User: The target is a DNA methyltransferase from Pseudomonadota, possibly just one domain of it.

Target sequence: MRDHAKTTFARQLRRAMTPAEHHLWARLRQRQLGGCRFRRQHPLGPYIVDFACLEKHLVVEVDGSGHLDSVADVGRDDWLRQHGFTVVRCWNHDVLDRTELVLEVILGALG

Starting nanobody, numbered sequentially along the chain: QVQLQESGGGLVQPGGSLRLSCAASGTLISAIDMGWYRQAPGKERELVASISSYGSTKYAESVEGRFTISRDNVKNTLYLQMNSLKPEDTAMYYCRDKVFSSWGQGTQVTVSS

Folding the sequences together gives this model.
Amino acid sequence: MRDHAKTTFARQLRRAMTPAEHHLWARLRQRQLGGCRFRRQHPLGPYIVDFACLEKHLVVEVDGSGHLDSVADVGRDDWLRQHGFTVVRCWNHDVLDRTELVLEVILGALG
Amino acid sequence: QVQLQESGGGLVQPGGSLRLSCAASGTLISAIDMGWYRQAPGKERELVASISSYGSTKYAESVEGRFTISRDNVKNTLYLQMNSLKPEDTAMYYCRDKVFSSWGQGTQVTVSS
């Protein structure tokens, strides 16, 4: 029997990717980077992260605004750290304009 | 390859100020957590200050209120402003990128009368 609550929750939280997220996903999917499986728009605890490699405890966030500090962002950072995740947070323009440098940072974080 | 170059240390009298710099290449300091560490003679390295990818800062109790960590994402450079320096702040200071965990040569800060 399928868990309708979990399926509905995942569908409700998934949203269209931004151009930068699309650009990065094209390089992460299908184990293209370091042989690691990335998931997009993945639930982790009370949060949905842009990209995650669970086996390496790595979260990659793509941020359009880049500077806004919010209660949700502070809580998310604290939660991810407390649960052993490394976080790489990239701005849209870096993902789009300096893609290879962004990929090198992510690859380094996959260790 | 990530490279981190510390500078700005020197000899200063108690109560003085110094600003340390850490120029980074091969990474984006805006994308990762960064920190300043120090090691006094005969002691272990200790975290002095950190800044998260979100911009949140944390400080060791011994320096809070006197030191300020910051970064300039355009210059890809991490800073530590050190005010009201005390002799116990004498140490070799290192910046660290938690992704690659490399240590540079450090920059010496000496506070003496």
């Amino acid at each position: 029997m399928r868990d309708h609550a979990k399926t509905t929750f995942a569908r409700q939280l998934r949203r269209a990717m931004t151009p930068a997220e699309h650009h990065l996903w094209a390089r992460l999917r299908q184990r293209q980077l370091g042989g690691c499986r990335f998931r997009r728009q993945h639930p982790l605890g009370p949060y949905i992260v842009d990209f995650a490699c669970l086996e390496k405890h790595l979260v990659v966030e793509v941020d359009g605004s880049g500077h806004l500090d919010s209660v949700a962002d502070v809580g998310r950072d604290d939660w991810l750290r407390q649960h052993g995740f490394t976080v790489v947070r990239c701005w849209n323009h870096d993902v789009l304009d300096r893609t290879e440098l962004v990929l090198e940072v992510i690859l380094g974080a996959l260790g | 390859q990530v490279q981190l170059q510390e500078s700005g240390g020197g000899l200063v009298q108690p109560g003085g100020s110094l600003r340390l710099s850490c120029a980074a290449s091969g990474t984006l300091i805006s994308a990762i957590d960064m920190g300043w560490y120090r090691q006094a003679p005969g002691k272990e390295r200790e975290l002095v200050a950190s800044i998260s990818s979100y911009g949140s800062t944390k400080y060791a109790e011994s320096v809070e209120g006197r030191f300020t960590i910051s970064r300039d994402n355009v210059k890809n450079t991490l800073y530590l402003q050190m005010n009201s320096l005390k002799p116990e702040d004498t140490a070799m200071y290192y910046c660290r990128d938690k992704v690659f965990s490399s240590w540079g040569q450090g920059t010496q800060v000496t506070v003496s009368s």

All structures and binding outcomes here are computed, not measured.

The first mutant is S53L, in the binder's CDR2, where serine rests against target R89. Does binding get better or worse?

Advisor: Worse, the predictions suggest. No reliable pose emerges, so the cause is unclear, though leucine may be too bulky here.

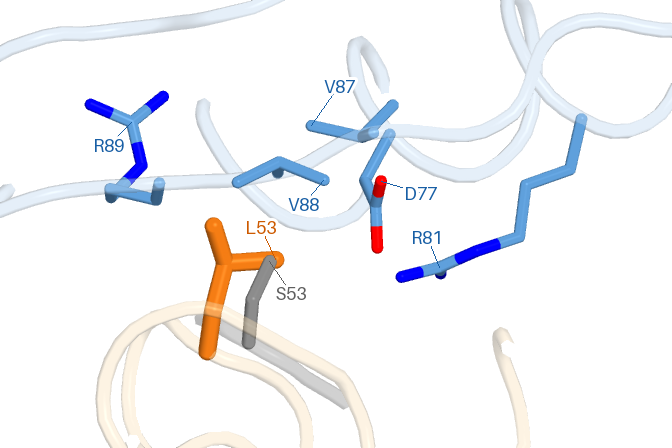
S53L near target R81, V87 and R89, with the old side chain gray, the new one orange and target residues blue. Dashes in these pictures mark polar contacts in a single prediction; the text counts only contacts that most of the models share.

User: Binder Y54 lies against target D73, D77 and R89, and V99 in CDR3 touches target A109. Is Y54R/V99R bad news?

Advisor: Yes, predicted binding falls, and the placement is uncertain. Arginine may suit the nonpolar spot at A109 poorly, but neither mutation can be blamed individually.

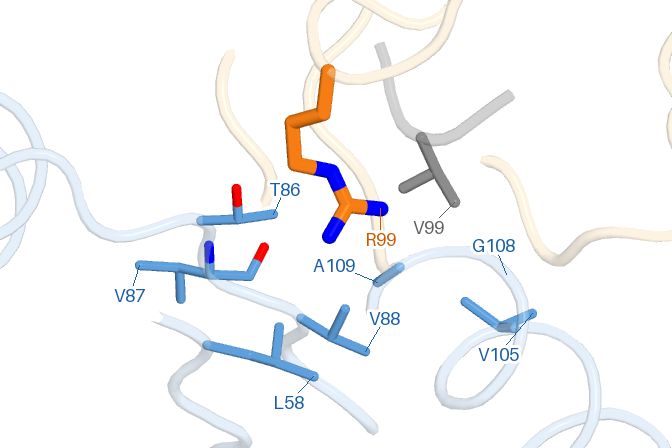
V99R laid onto the earlier pose, near target V105, G108 and A109.

User: Does V99S alone, changing that same contact with target A109, outperform the incumbent?

Advisor: No, it is predicted to underperform, with no dependable pose. Serine probably offers too little hydrophobic surface to the target helix.

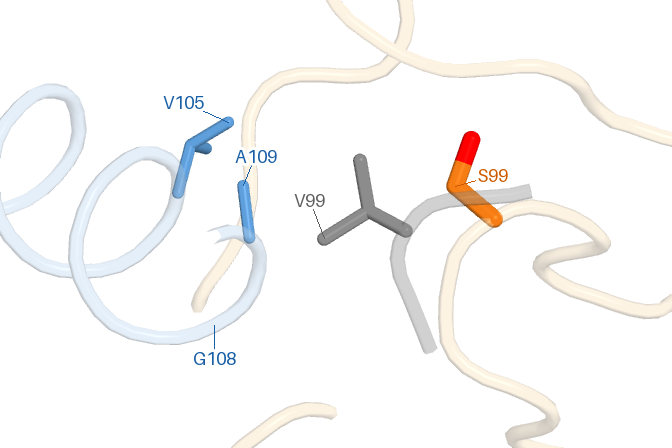
V99S beside target V105, G108 and A109.

User: Binder S52 only grazes target D77 and R81. Is S52H a stronger or weaker candidate?

Advisor: Weaker, by prediction. The complex cannot be modelled with confidence, so crowding by the ring is only a guess.

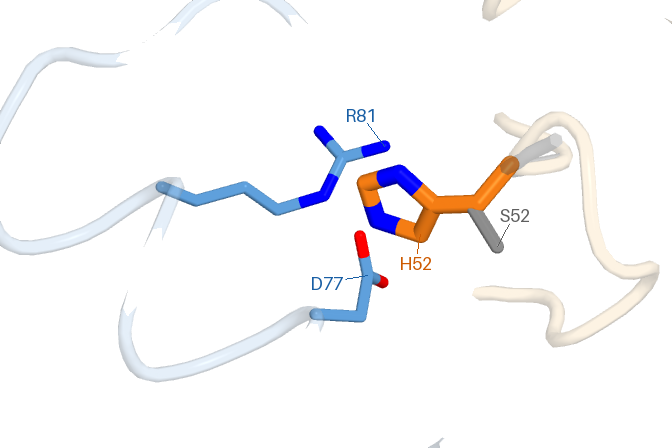
S52H laid onto the earlier pose, near target D77 and R81.

User: Y54D replaces the ring lying on target D73, D77 and R89. Better or worse?

Advisor: Worse, most likely, and the predicted pose is unreliable. Aspartate gives up the ring's packing and may be repelled by the target's aspartates.

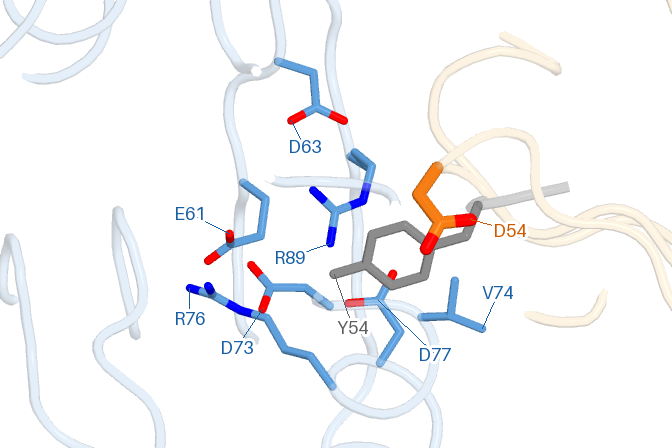
Y54D among target D73, D77 and R89.

User: In CDR1, S30 brushes target R89 and D94, while A31 forms a backbone hydrogen bond with R89. Is S30Y/A31M bad news?

Advisor: No, it is good news for predicted binding, and this mutant becomes the incumbent. Y30 packs against target C90, W91 and D94, hydrogen bonding to D94 and the W91 backbone. M31 keeps the backbone bond and contacts target V88, R89, C90, V102 and V105, while binder L28 loses D94. The larger side chains plausibly fill a mostly hydrophobic surface between strand and helix, though their contributions cannot be separated.

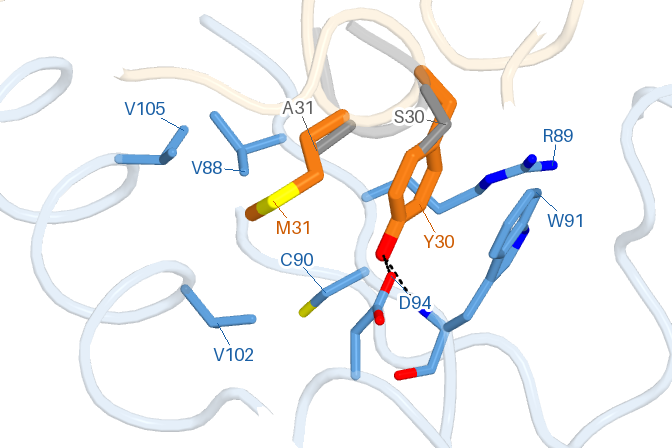
S30Y/A31M against target R89, C90, W91, D94, V102 and V105.

User: Binder L28 now touches target L101. Y54 contacts target E61, D77, V87 and R89, with a hydrogen bond to E61. Does L28K/Y54K outperform the incumbent?

Advisor: No, it is predicted to do far worse, without a trustworthy pose. Both lysines put charge where uncharged side chains were packed, and either could be responsible.

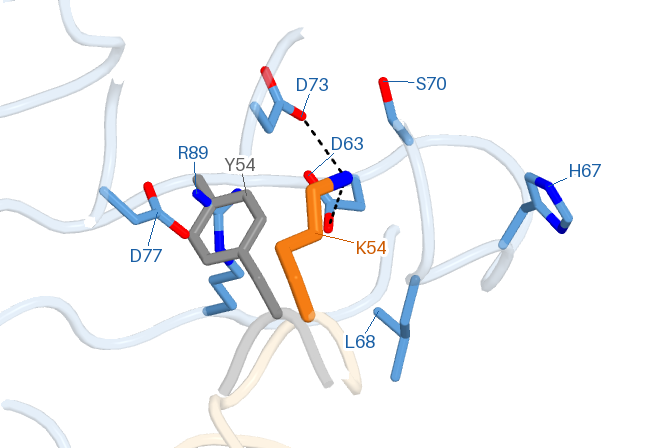
Y54K near target D73, D77 and R89.

User: Is Y54R alone, replacing that same tyrosine, a stronger or weaker candidate?

Advisor: Neither; the predictions are about equal, so the incumbent stays. R54 forms a salt bridge with target D77 and contacts D73, V74 and R89, while binder S53 gains R89. Losing the E61 bond and approaching the positive target residues R76 and R89 may cancel the benefit.

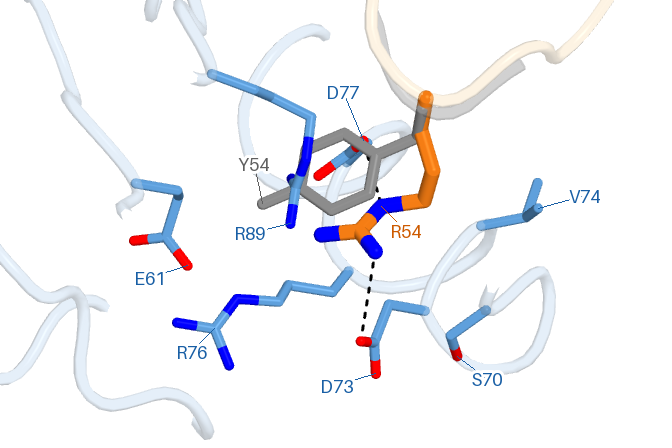
Y54R among target D73, R76, D77 and R89.

User: Binder S53 now only skims target R81, V87 and R89. Is binding better or worse with S53E?

Advisor: Worse, as modelled. E53 pairs with target R81 and packs against V87 and R89, and binder L28 regains D94. However, the glutamate also sits near target D77, whose repulsion may outweigh the salt bridge.

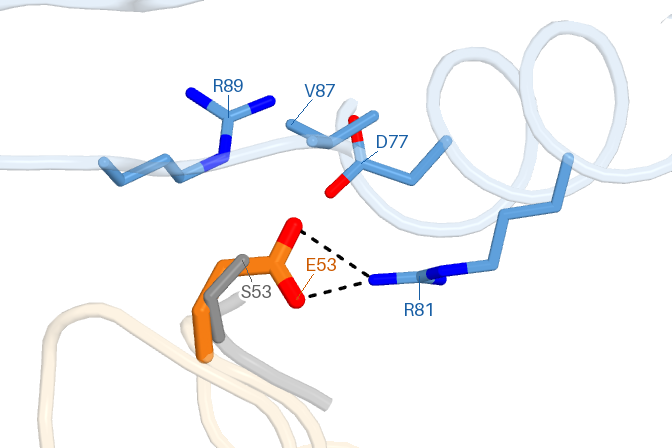
S53E near target D77, R81, V87 and R89.

User: Binder Y30 packs against target C90, W91 and D94, bonding to the latter two, and G55 barely reaches target D69. Is Y30W/G55R bad news?

Advisor: Yes, predicted binding declines. R55 gains a salt bridge with target D69. W30 keeps the W91 packing and D94 bond but loses C90 and the bond to the W91 backbone. Those losses may explain it, although replacing the flexible glycine could also hurt.

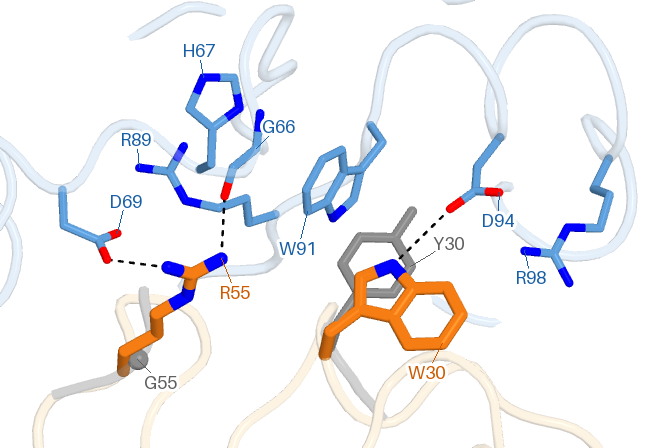
Y30W/G55R with target D69, W91 and D94.

User: Binder V99 touches target A109. Does V99L outperform the incumbent?

Advisor: Yes, it is predicted to, and it takes over. The pose shifts, with L99 against target V105 and G108. Binder L28 picks up target D94 and Y54 picks up target R81, while M31 loses its packing and backbone bond with R89, and binder D33 loses its salt bridge to R81. Leucine's longer hydrophobic reach probably suits the helix, though the whole rearrangement may contribute.

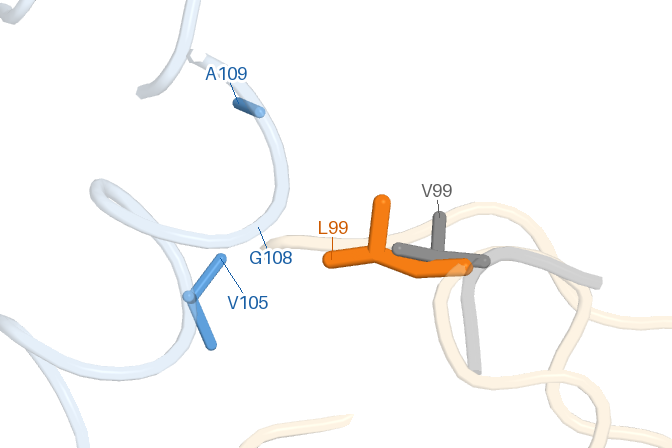
V99L near target V105, G108 and A109, with the old binder laid onto the new pose.

User: G26 in CDR1 makes only glancing contact with target L101. Is G26H stronger or weaker?

Advisor: Stronger, the predictions indicate, so it is carried forward. H26 also just grazes L101, so the contacts do not explain the gain.

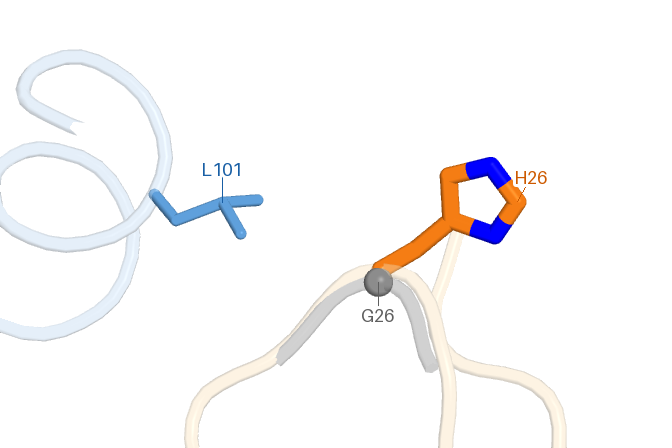
G26H near target L101.

User: In the current pose, binder Y54 rests on target R81. Does the Y54R mutant fare better or worse this time?

Advisor: Far worse, by prediction. R54 again pairs with target D77, but now lies near the positive R81 and R89, and binder L99 loses V105. The shifted pose seems to make a previously tolerated charge costly.

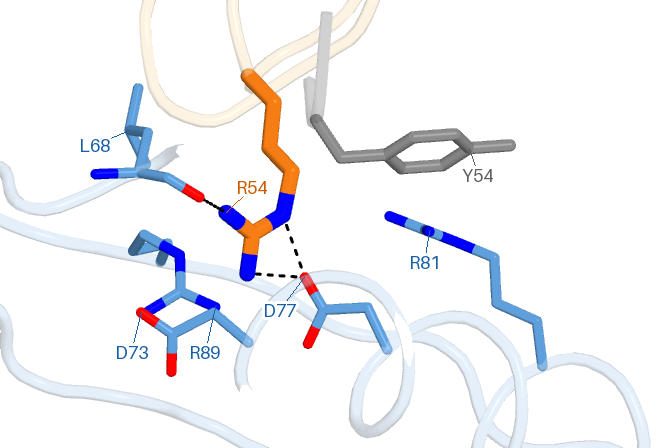
Y54R among target D77, R81 and R89.

User: Binder Y30 still holds target C90, W91 and D94, while S56 in CDR2 has no consistent contact. Is Y30S/S56D bad news?

Advisor: Yes, predicted binding drops sharply. S30 merely brushes target W91 and D94, and D56 finds no steady partner. Binder M31 regains R89, but framework N73 loses W91 and L99 loses V105 and G108. Removing the tyrosine is the likelier cause, although it is not isolated.

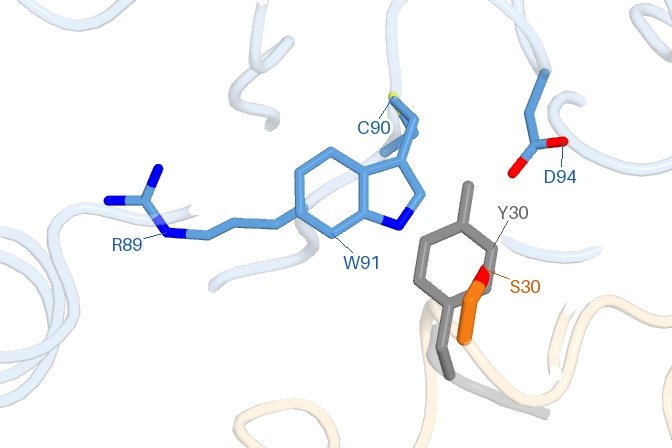
Y30S near target C90, W91 and D94.

User: Binder L28 packs against target D94 and L101. Does L28Q outperform the incumbent?

Advisor: No, it falls far short in the predictions, with no credible pose. Together with the L28K/Y54K result, this suggests that target L101 needs a hydrophobic partner.

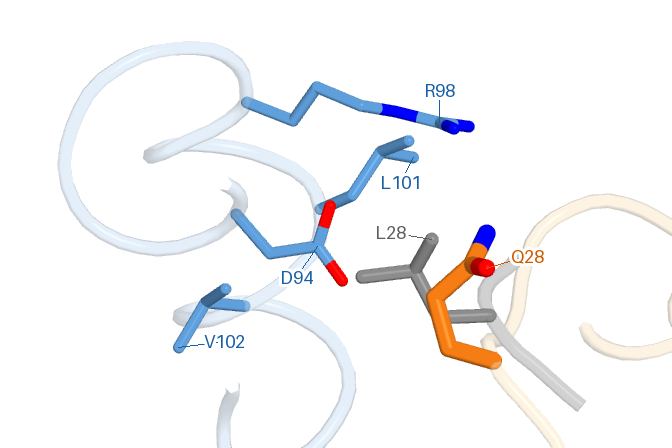
L28Q near target D94 and L101.

User: Binder L99 lies on target V105 and G108. Is L99Q a stronger or weaker candidate?

Advisor: Weaker, as computed. Q99 hydrogen bonds to the backbone of target V105 and touches G108 and A109. That bond apparently cannot replace leucine's nonpolar packing, in keeping with V99S.

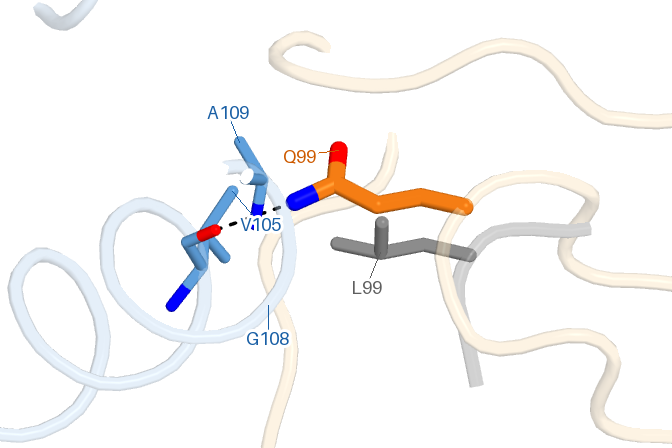
L99Q against target V105, G108 and A109.

User: Binder S101 in CDR3 has no lasting target contact. Is binding better or worse with S101G?

Advisor: Better, by prediction, and this mutant becomes the incumbent. G101 has no steady contact either, so the interface offers no explanation. Glycine might help the loop position the binder's L99 and F100.

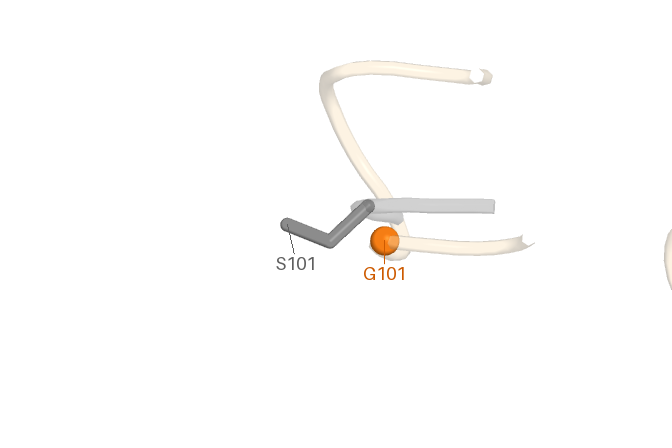
S101G, with no target residue close enough to be drawn.

User: Which design is best overall?

Advisor: The one carrying G26H/S30Y/A31M/V99L/S101G. It is predicted to bind far better than the start, with a confidently modelled interface.

Final sequence: QVQLQESGGGLVQPGGSLRLSCAASHTLIYMIDMGWYRQAPGKERELVASISSYGSTKYAESVEGRFTISRDNVKNTLYLQMNSLKPEDTAMYYCRDKLFGSWGQGTQVTVSS

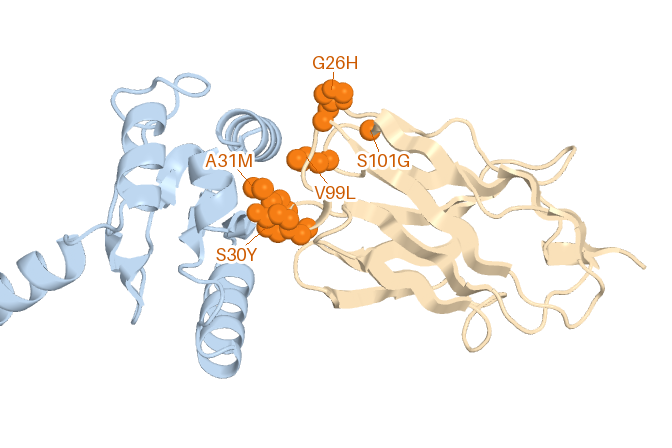
The final complex, with the target pale blue, the binder pale orange and the mutated side chains as orange spheres.

User: What does this target want from a binder?

Advisor: The predictions favor hydrophobic coverage of the target helix from L101 to G108 and the neighboring strand at C90 and W91.

In CDR1, they favor leucine at 28 against target D94 and L101, and tyrosine at 30, which packs on C90, W91 and D94 while hydrogen bonding to the latter two. Methionine at 31, introduced together with that tyrosine, reaches target C90, V102 and V105, and binder I32 also covers V105.

In CDR3, leucine is the preferred residue tried at 99, against target V105 and G108, with binder F100 alongside on E104, V105 and G108. Binder Y54 on target R81 and N73 on W91 complete the interface. Histidine at 26 and glycine at 101 are favored for reasons the contacts leave open.

The predictions argue against polar side chains at binder positions 28 and 99, and against enlarging the serines at 52 and 53. Added charge in CDR2 is also best avoided. The target mixes acidic and basic residues there, and no mutant that forms a new salt bridge with them improves predicted binding.